Scientist: The target is the bacterial UPF0102 protein CMC99_05310.

Target sequence: MVLESRTQTGQLGEDLAVAHMEDLGHHVLERNWRWRRFEIDVISAQGRQLVFHEVKSRTGCDVAPDRPDLPSLGQRRRIVQAAQAYLLREGRRGRECRFDVWWVTFRDGRSPHVTHLPNAFDGVSKPPRKRNPWRALR

Starting minibinder: SELERNIREIERELAEDLTAIERNFKKNRGEVLEAMKGASGDAKAFLRLVLRRVEARFKRNVRGAKRNFREAVRAELAAQ

Colleague: All the structures and changes in binding here are computed predictions, not measurements.

Scientist: What does D to M at position 17, in the binder's first helix, do?

Colleague: Predicted affinity decreases sharply. The binder's D17 rests against target L29 and forms salt bridges with target R92 and R95. Methionine has no charge to offer those arginines, which probably explains the loss, though this candidate cannot be placed reliably on the target.

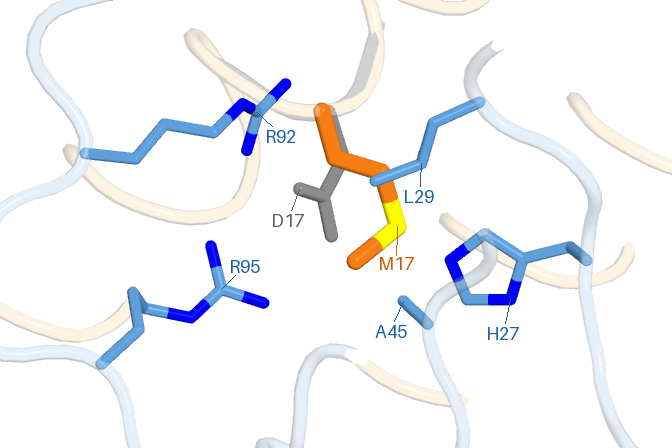
D to M at position 17, overlaid on the starting pose, with the old side chain gray, the new one orange and target H27, L29, R92 and R95 blue. Throughout, dashed lines are the polar contacts of just the one model drawn; the text follows the consensus of the predictions, so the two can differ.

Scientist: And D to I at position 17?

Colleague: That is also predicted to be very damaging, with no trustworthy bound arrangement. Isoleucine might seem a good neighbor for target L29, but both hydrophobic replacements fare badly, suggesting that pairing with the arginines matters more.

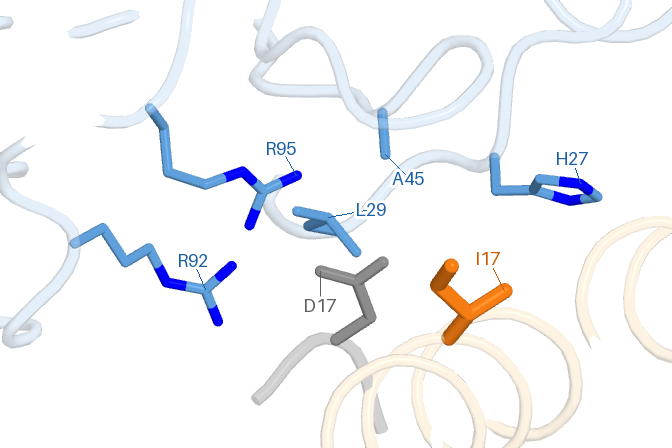
D to I at position 17, with target H27, L29, R92 and R95.

Scientist: Further along that helix, what about N to K at position 24?

Colleague: The modelled interaction gets much weaker. Binder N24 lies against target L29 and E30 and hydrogen bonds to the backbone of target R31. Where the lysine candidate sits is uncertain, but a long, charged side chain is probably a poor substitute for a short amide so close to the target's strand.

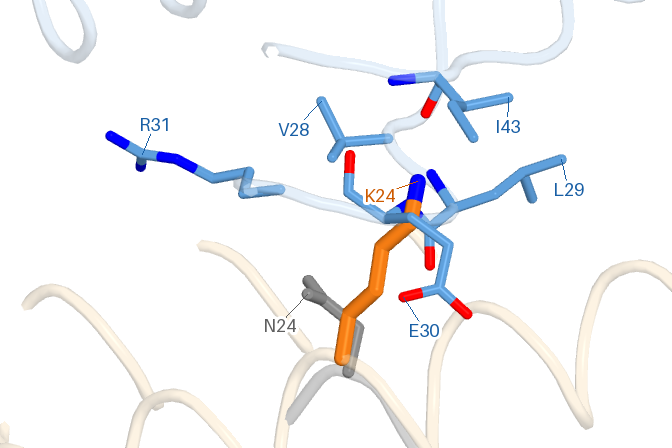
N to K at position 24, overlaid on the starting pose, with target L29, E30 and R31.

Scientist: How does E to Q at position 31 fare?

Colleague: It is predicted to be tolerated, without a gain, so the starting design remains our baseline. Neither side chain at this first-helix position holds a contact with the target. Elsewhere, binder K27 gains a salt bridge to target E30, while binder E16 loses one to target R95.

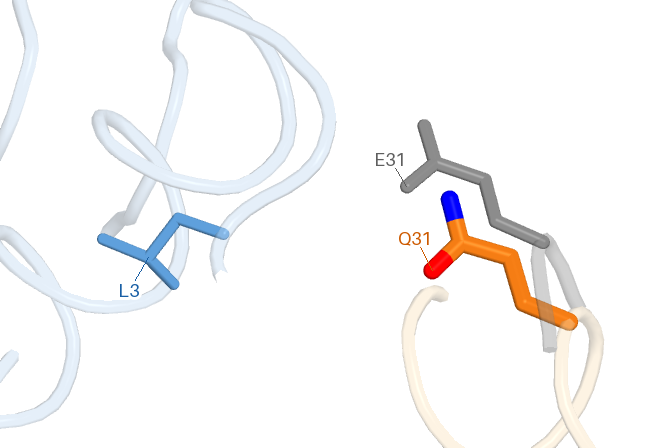
E to Q at position 31, with target L3.

Scientist: In the second helix, what happens with R to L at position 53?

Colleague: There is a large decrease in predicted affinity. Binder R53 forms a salt bridge with target D15, which leucine cannot do. That may be the cause, but the candidate's placement is too uncertain to show what leucine does instead.

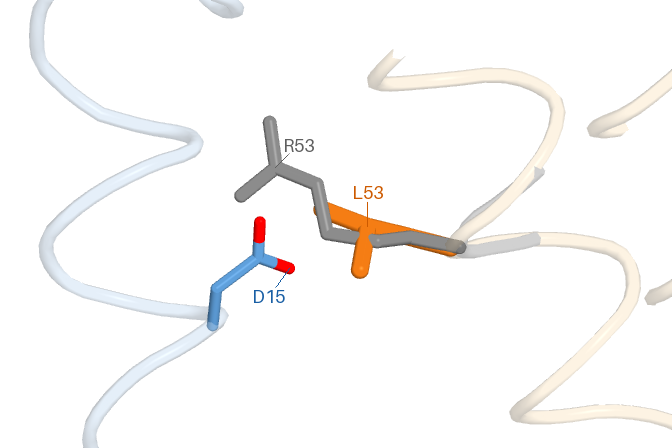
R to L at position 53, overlaid on the baseline pose, with target D15.

Scientist: What about A to S at position 35?

Colleague: Predicted affinity is essentially unchanged, and the swap is not kept. Neither residue at this first-helix site touches the target consistently, so the added hydroxyl apparently has nothing to engage.

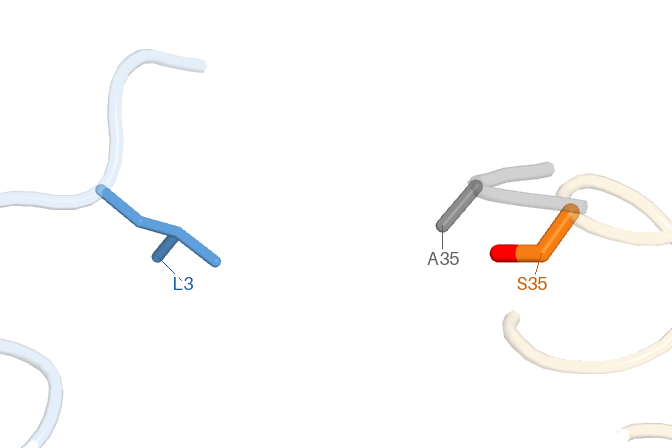
A to S at position 35, with target L3.

Scientist: And K to L at position 27, also in the first helix?

Colleague: The modelled interaction gets weaker. Binder K27 donates hydrogen bonds to the backbone of target R31 and N32, whereas leucine finds no lasting contact. Exposed backbone oxygens likely suit an amino group better than a hydrocarbon.

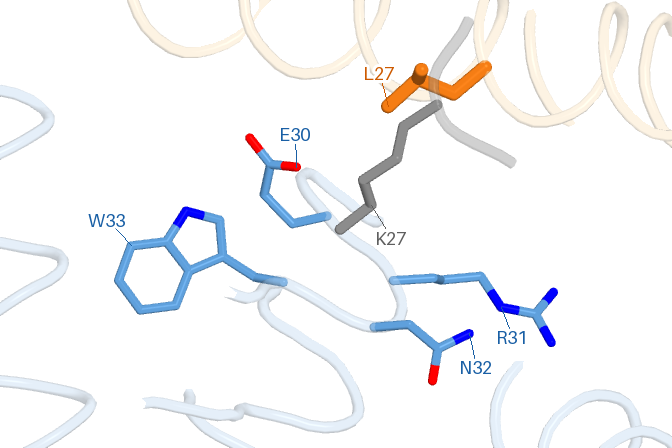
K to L at position 27, with target E30, R31, N32 and W33.

Scientist: What comes of I to F at position 21?

Colleague: It is predicted to be severely damaging. I21, on the binder's first helix, nestles against target L29, and the phenylalanine candidate has no dependable docking position. Both residues are hydrophobic, so I suspect the larger, rigid ring simply doesn't fit.

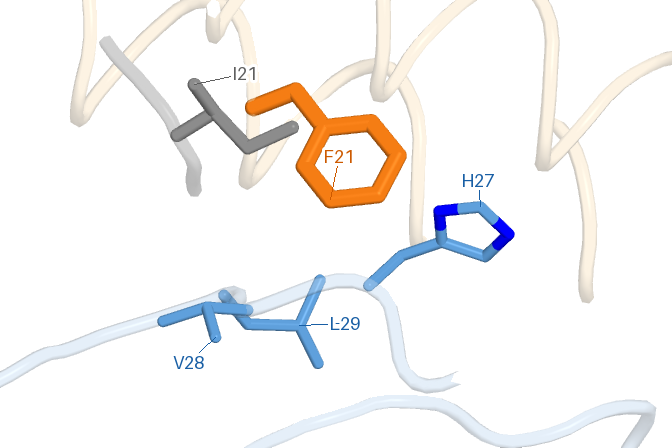
I to F at position 21, with target H27, V28 and L29.

Scientist: How about N to W at position 28?

Colleague: Predicted affinity increases, and this candidate becomes the baseline. Binder N28 makes no consistent contact, but tryptophan reaches from the first helix to lie against target R31 and N32. Its broad ring probably covers surface that asparagine cannot reach, and aromatic rings are often good neighbors for arginine.

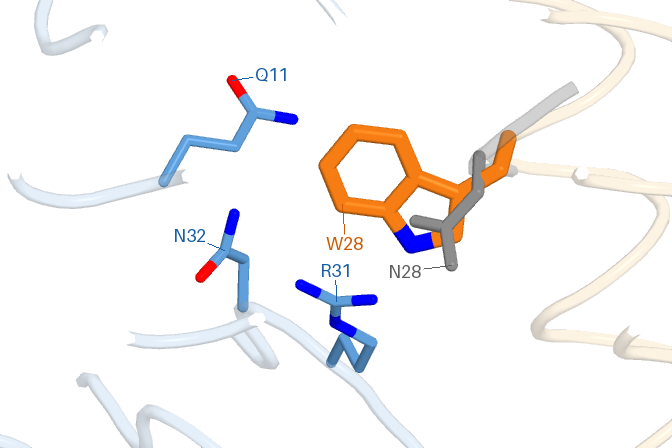
N to W at position 28, with target Q11, R31 and N32.

Scientist: With W28 in the binder, what does E to R at position 13 do?

Colleague: The modelled interaction becomes far weaker. E13, in the binder's first helix, forms a salt bridge with target R48 and touches target R95. Reversing its charge would put an arginine beside two others. Repulsion is a reasonable inference, although no reliable complex emerges to confirm it.

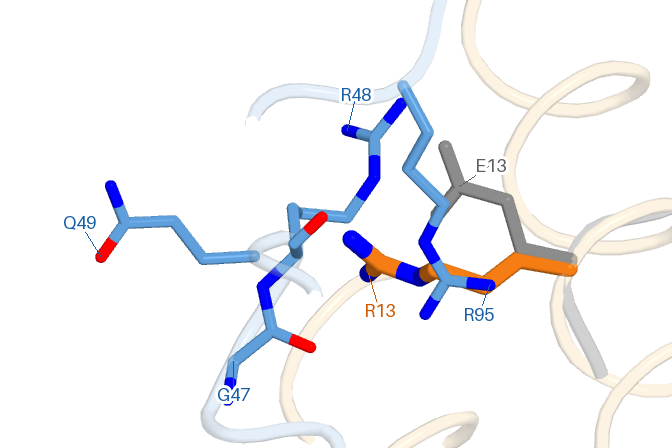
E to R at position 13, overlaid on the baseline pose, with target R48 and R95.

Scientist: What about N to Q at position 24?

Colleague: Predicted affinity decreases steeply. Glutamine only grazes target L29, E30 and R31, losing asparagine's backbone hydrogen bond. Binder K27 also loses both its backbone bonds, and binder W28 leaves target N32, although binder N68 gains a hydrogen bond to target H27. One extra methylene seems enough to unsettle this whole patch.

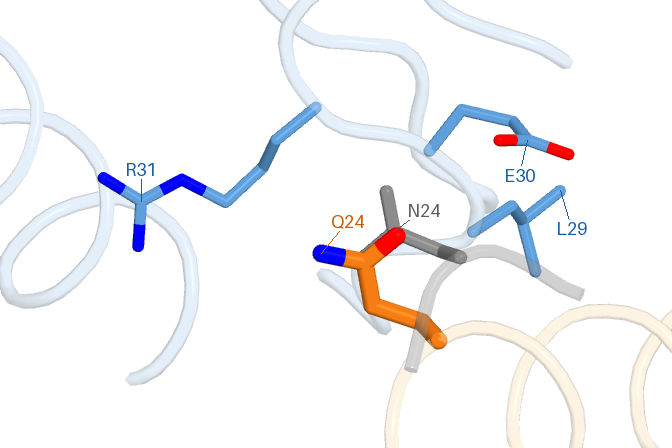
N to Q at position 24, with target L29, E30 and R31.

Scientist: And N to S at position 68, in the second helix?

Colleague: That swap is predicted to be advantageous and joins the baseline. Binder N68 sits against target H27 and G47 and hydrogen bonds to the G47 backbone, while serine hardly reaches either. Elsewhere, binder D17 and A72 pick up contacts with target H27 and R48, respectively, and the salt bridge to target D15 passes from binder R53 to R57. A smaller residue may let the helices settle differently, but the local contacts alone don't explain the gain.

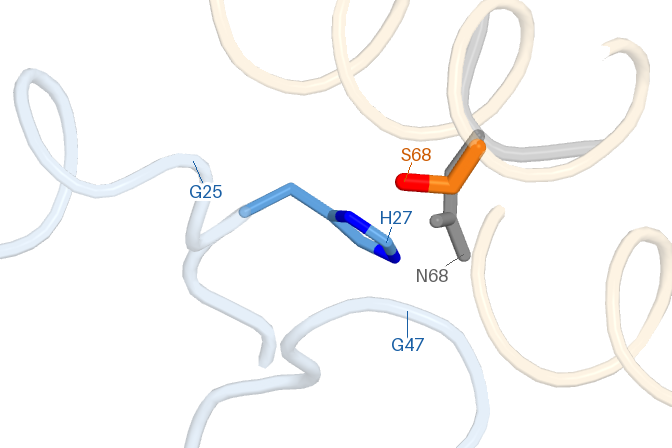
N to S at position 68, with target G25, H27 and G47.

Scientist: From there, how does W to Q at position 28 fare?

Colleague: The modelled interaction weakens, so tryptophan stays. Where the ring covers target R31 and N32, glutamine merely brushes R31, and binder D17 loses its contact with target H27. Both amides tried here trail tryptophan, supporting the idea that a broad surface helps.

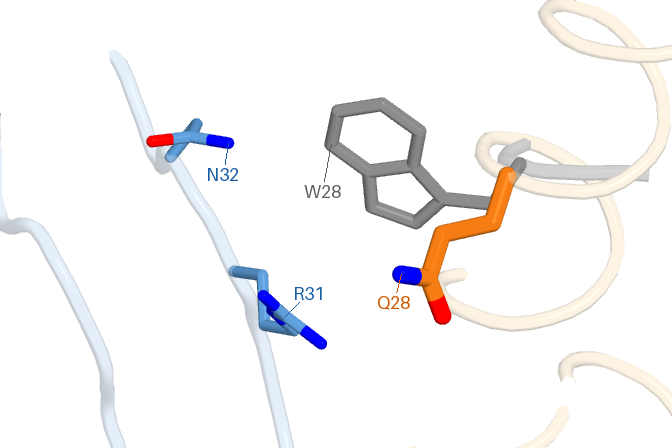
W to Q at position 28, with target R31 and N32.

Scientist: What happens with R to E at position 57, in the second helix?

Colleague: The modelled interaction gets stronger, making this the baseline. Binder R57 has salt bridges to target D15 and E22, a hydrogen bond to the D15 backbone and contact with target V18, but it sits near the positive target R31. Glutamate gives up those contacts and pairs with R31, though it now lies near the negative E22.

Meanwhile, binder W28 gains a hydrogen bond to the backbone of target R31, binder R53 recovers target D15, and binder R60 presses against target E22. With other arginines serving those two acids, position 57 may be more useful as a partner for R31.

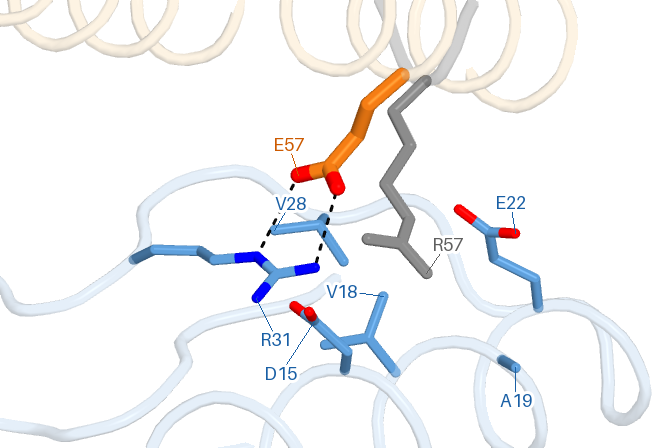
R to E at position 57, with target D15, V18, E22 and R31.

Scientist: Back in the first helix, what about I to V at position 10?

Colleague: Predicted affinity stays about level, and the baseline keeps isoleucine. Binder I10 leans on target R48, which the shorter valine scarcely reaches. Binder E76 gains a salt bridge to R48, while binder W28 loses its backbone bond and binder R53 its bridge to target D15. These shifts may roughly cancel.

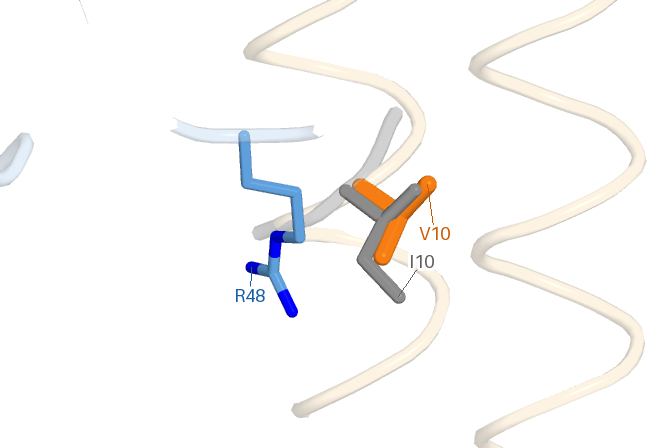
I to V at position 10, with target R48.

Scientist: And R to V at position 23, on the same helix?

Colleague: It is predicted to be damaging. Binder R23 forms a salt bridge with target E90, whereas valine has no stable contact, and binder W28 loses its hydrogen bond to target R31. Reaching that acid probably takes both length and positive charge.

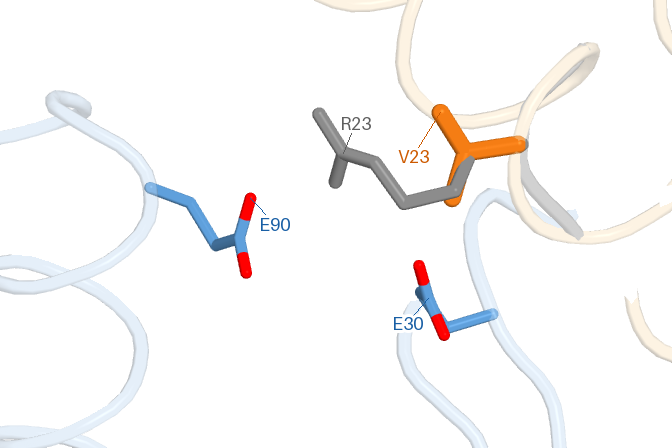
R to V at position 23, with target E30 and E90.

Scientist: What does E to S at position 57 do?

Colleague: Predicted affinity decreases, so glutamate remains. Serine avoids the like charge of target E22 but gives up the salt bridge to target R31 without a replacement, and binder R60 packs less closely against E22. This suggests that glutamate contributes something of its own beyond removing arginine.

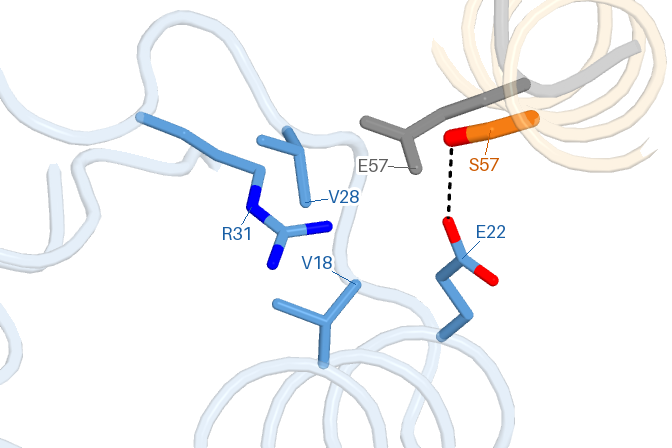
E to S at position 57, with target V18, E22, V28 and R31.

Scientist: How does N to Q at position 24 fare on the current baseline?

Colleague: Again the modelled interaction gets much weaker. This time glutamine keeps the backbone hydrogen bond to target R31 and lies against E30 and R31, though it leaves L29. Binder K27 loses its bond to target N32, and binder W28 loses both its bond to R31 and its contact with N32. The longer side chain appears to disturb its neighbors even when its own hydrogen bond survives.

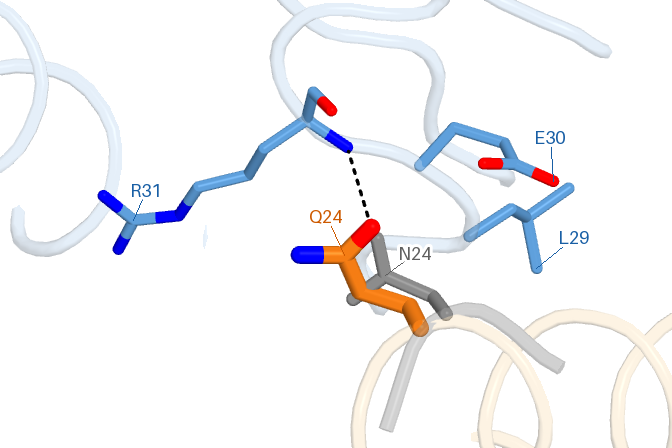
N to Q at position 24, with target L29, E30 and R31.

Scientist: Which design comes out best overall?

Colleague: The one carrying N to W at position 28, N to S at position 68 and R to E at position 57. Its predicted affinity is far higher than the starting design's, and its interface is modelled with confidence.

Final sequence: SELERNIREIERELAEDLTAIERNFKKWRGEVLEAMKGASGDAKAFLRLVLRRVEAEFKRNVRGAKRSFREAVRAELAAQ

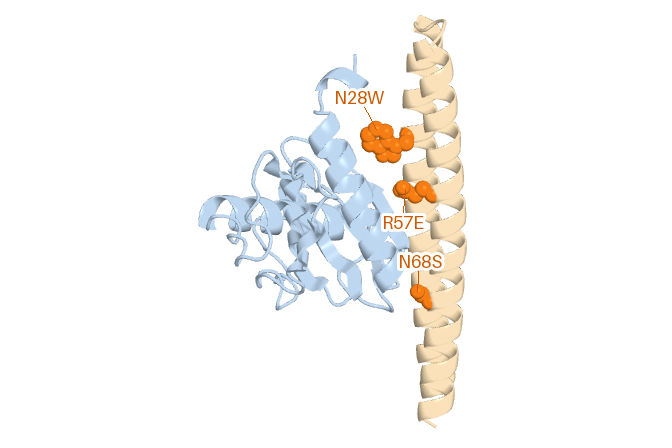
The whole final complex, with the target pale blue, the binder pale orange and the side chains that differ from the start as orange spheres.

Scientist: So what does this target want from a binder?

Colleague: The predictions favor a close fit along target H27 to N32. On the binder's first helix, that means A20 and I21 against target L29, a short amide at 24 and a lysine at 27 bonding to the target's backbone, and a broad aromatic ring at 28. On the second helix, serine is preferred to asparagine at 68. Binder N61 and A65 also meet that stretch, though neither they nor A20 are tested by a swap.

Around this center, the predictions favor complementary charges: binder acids at 13 and 17 for target R48, R92 and R95, another at 57 for target R31, and binder arginines at 23 and 53 for target E90 and D15. The bridge from 53 comes and goes, so it may not be that residue's whole contribution.

They argue against putting hydrophobic residues at binder positions 17, 23, 27 or 53, placing a positive charge at 13, or enlarging the side chains at 21 and 24, where even a chemically similar replacement is predicted to be very damaging.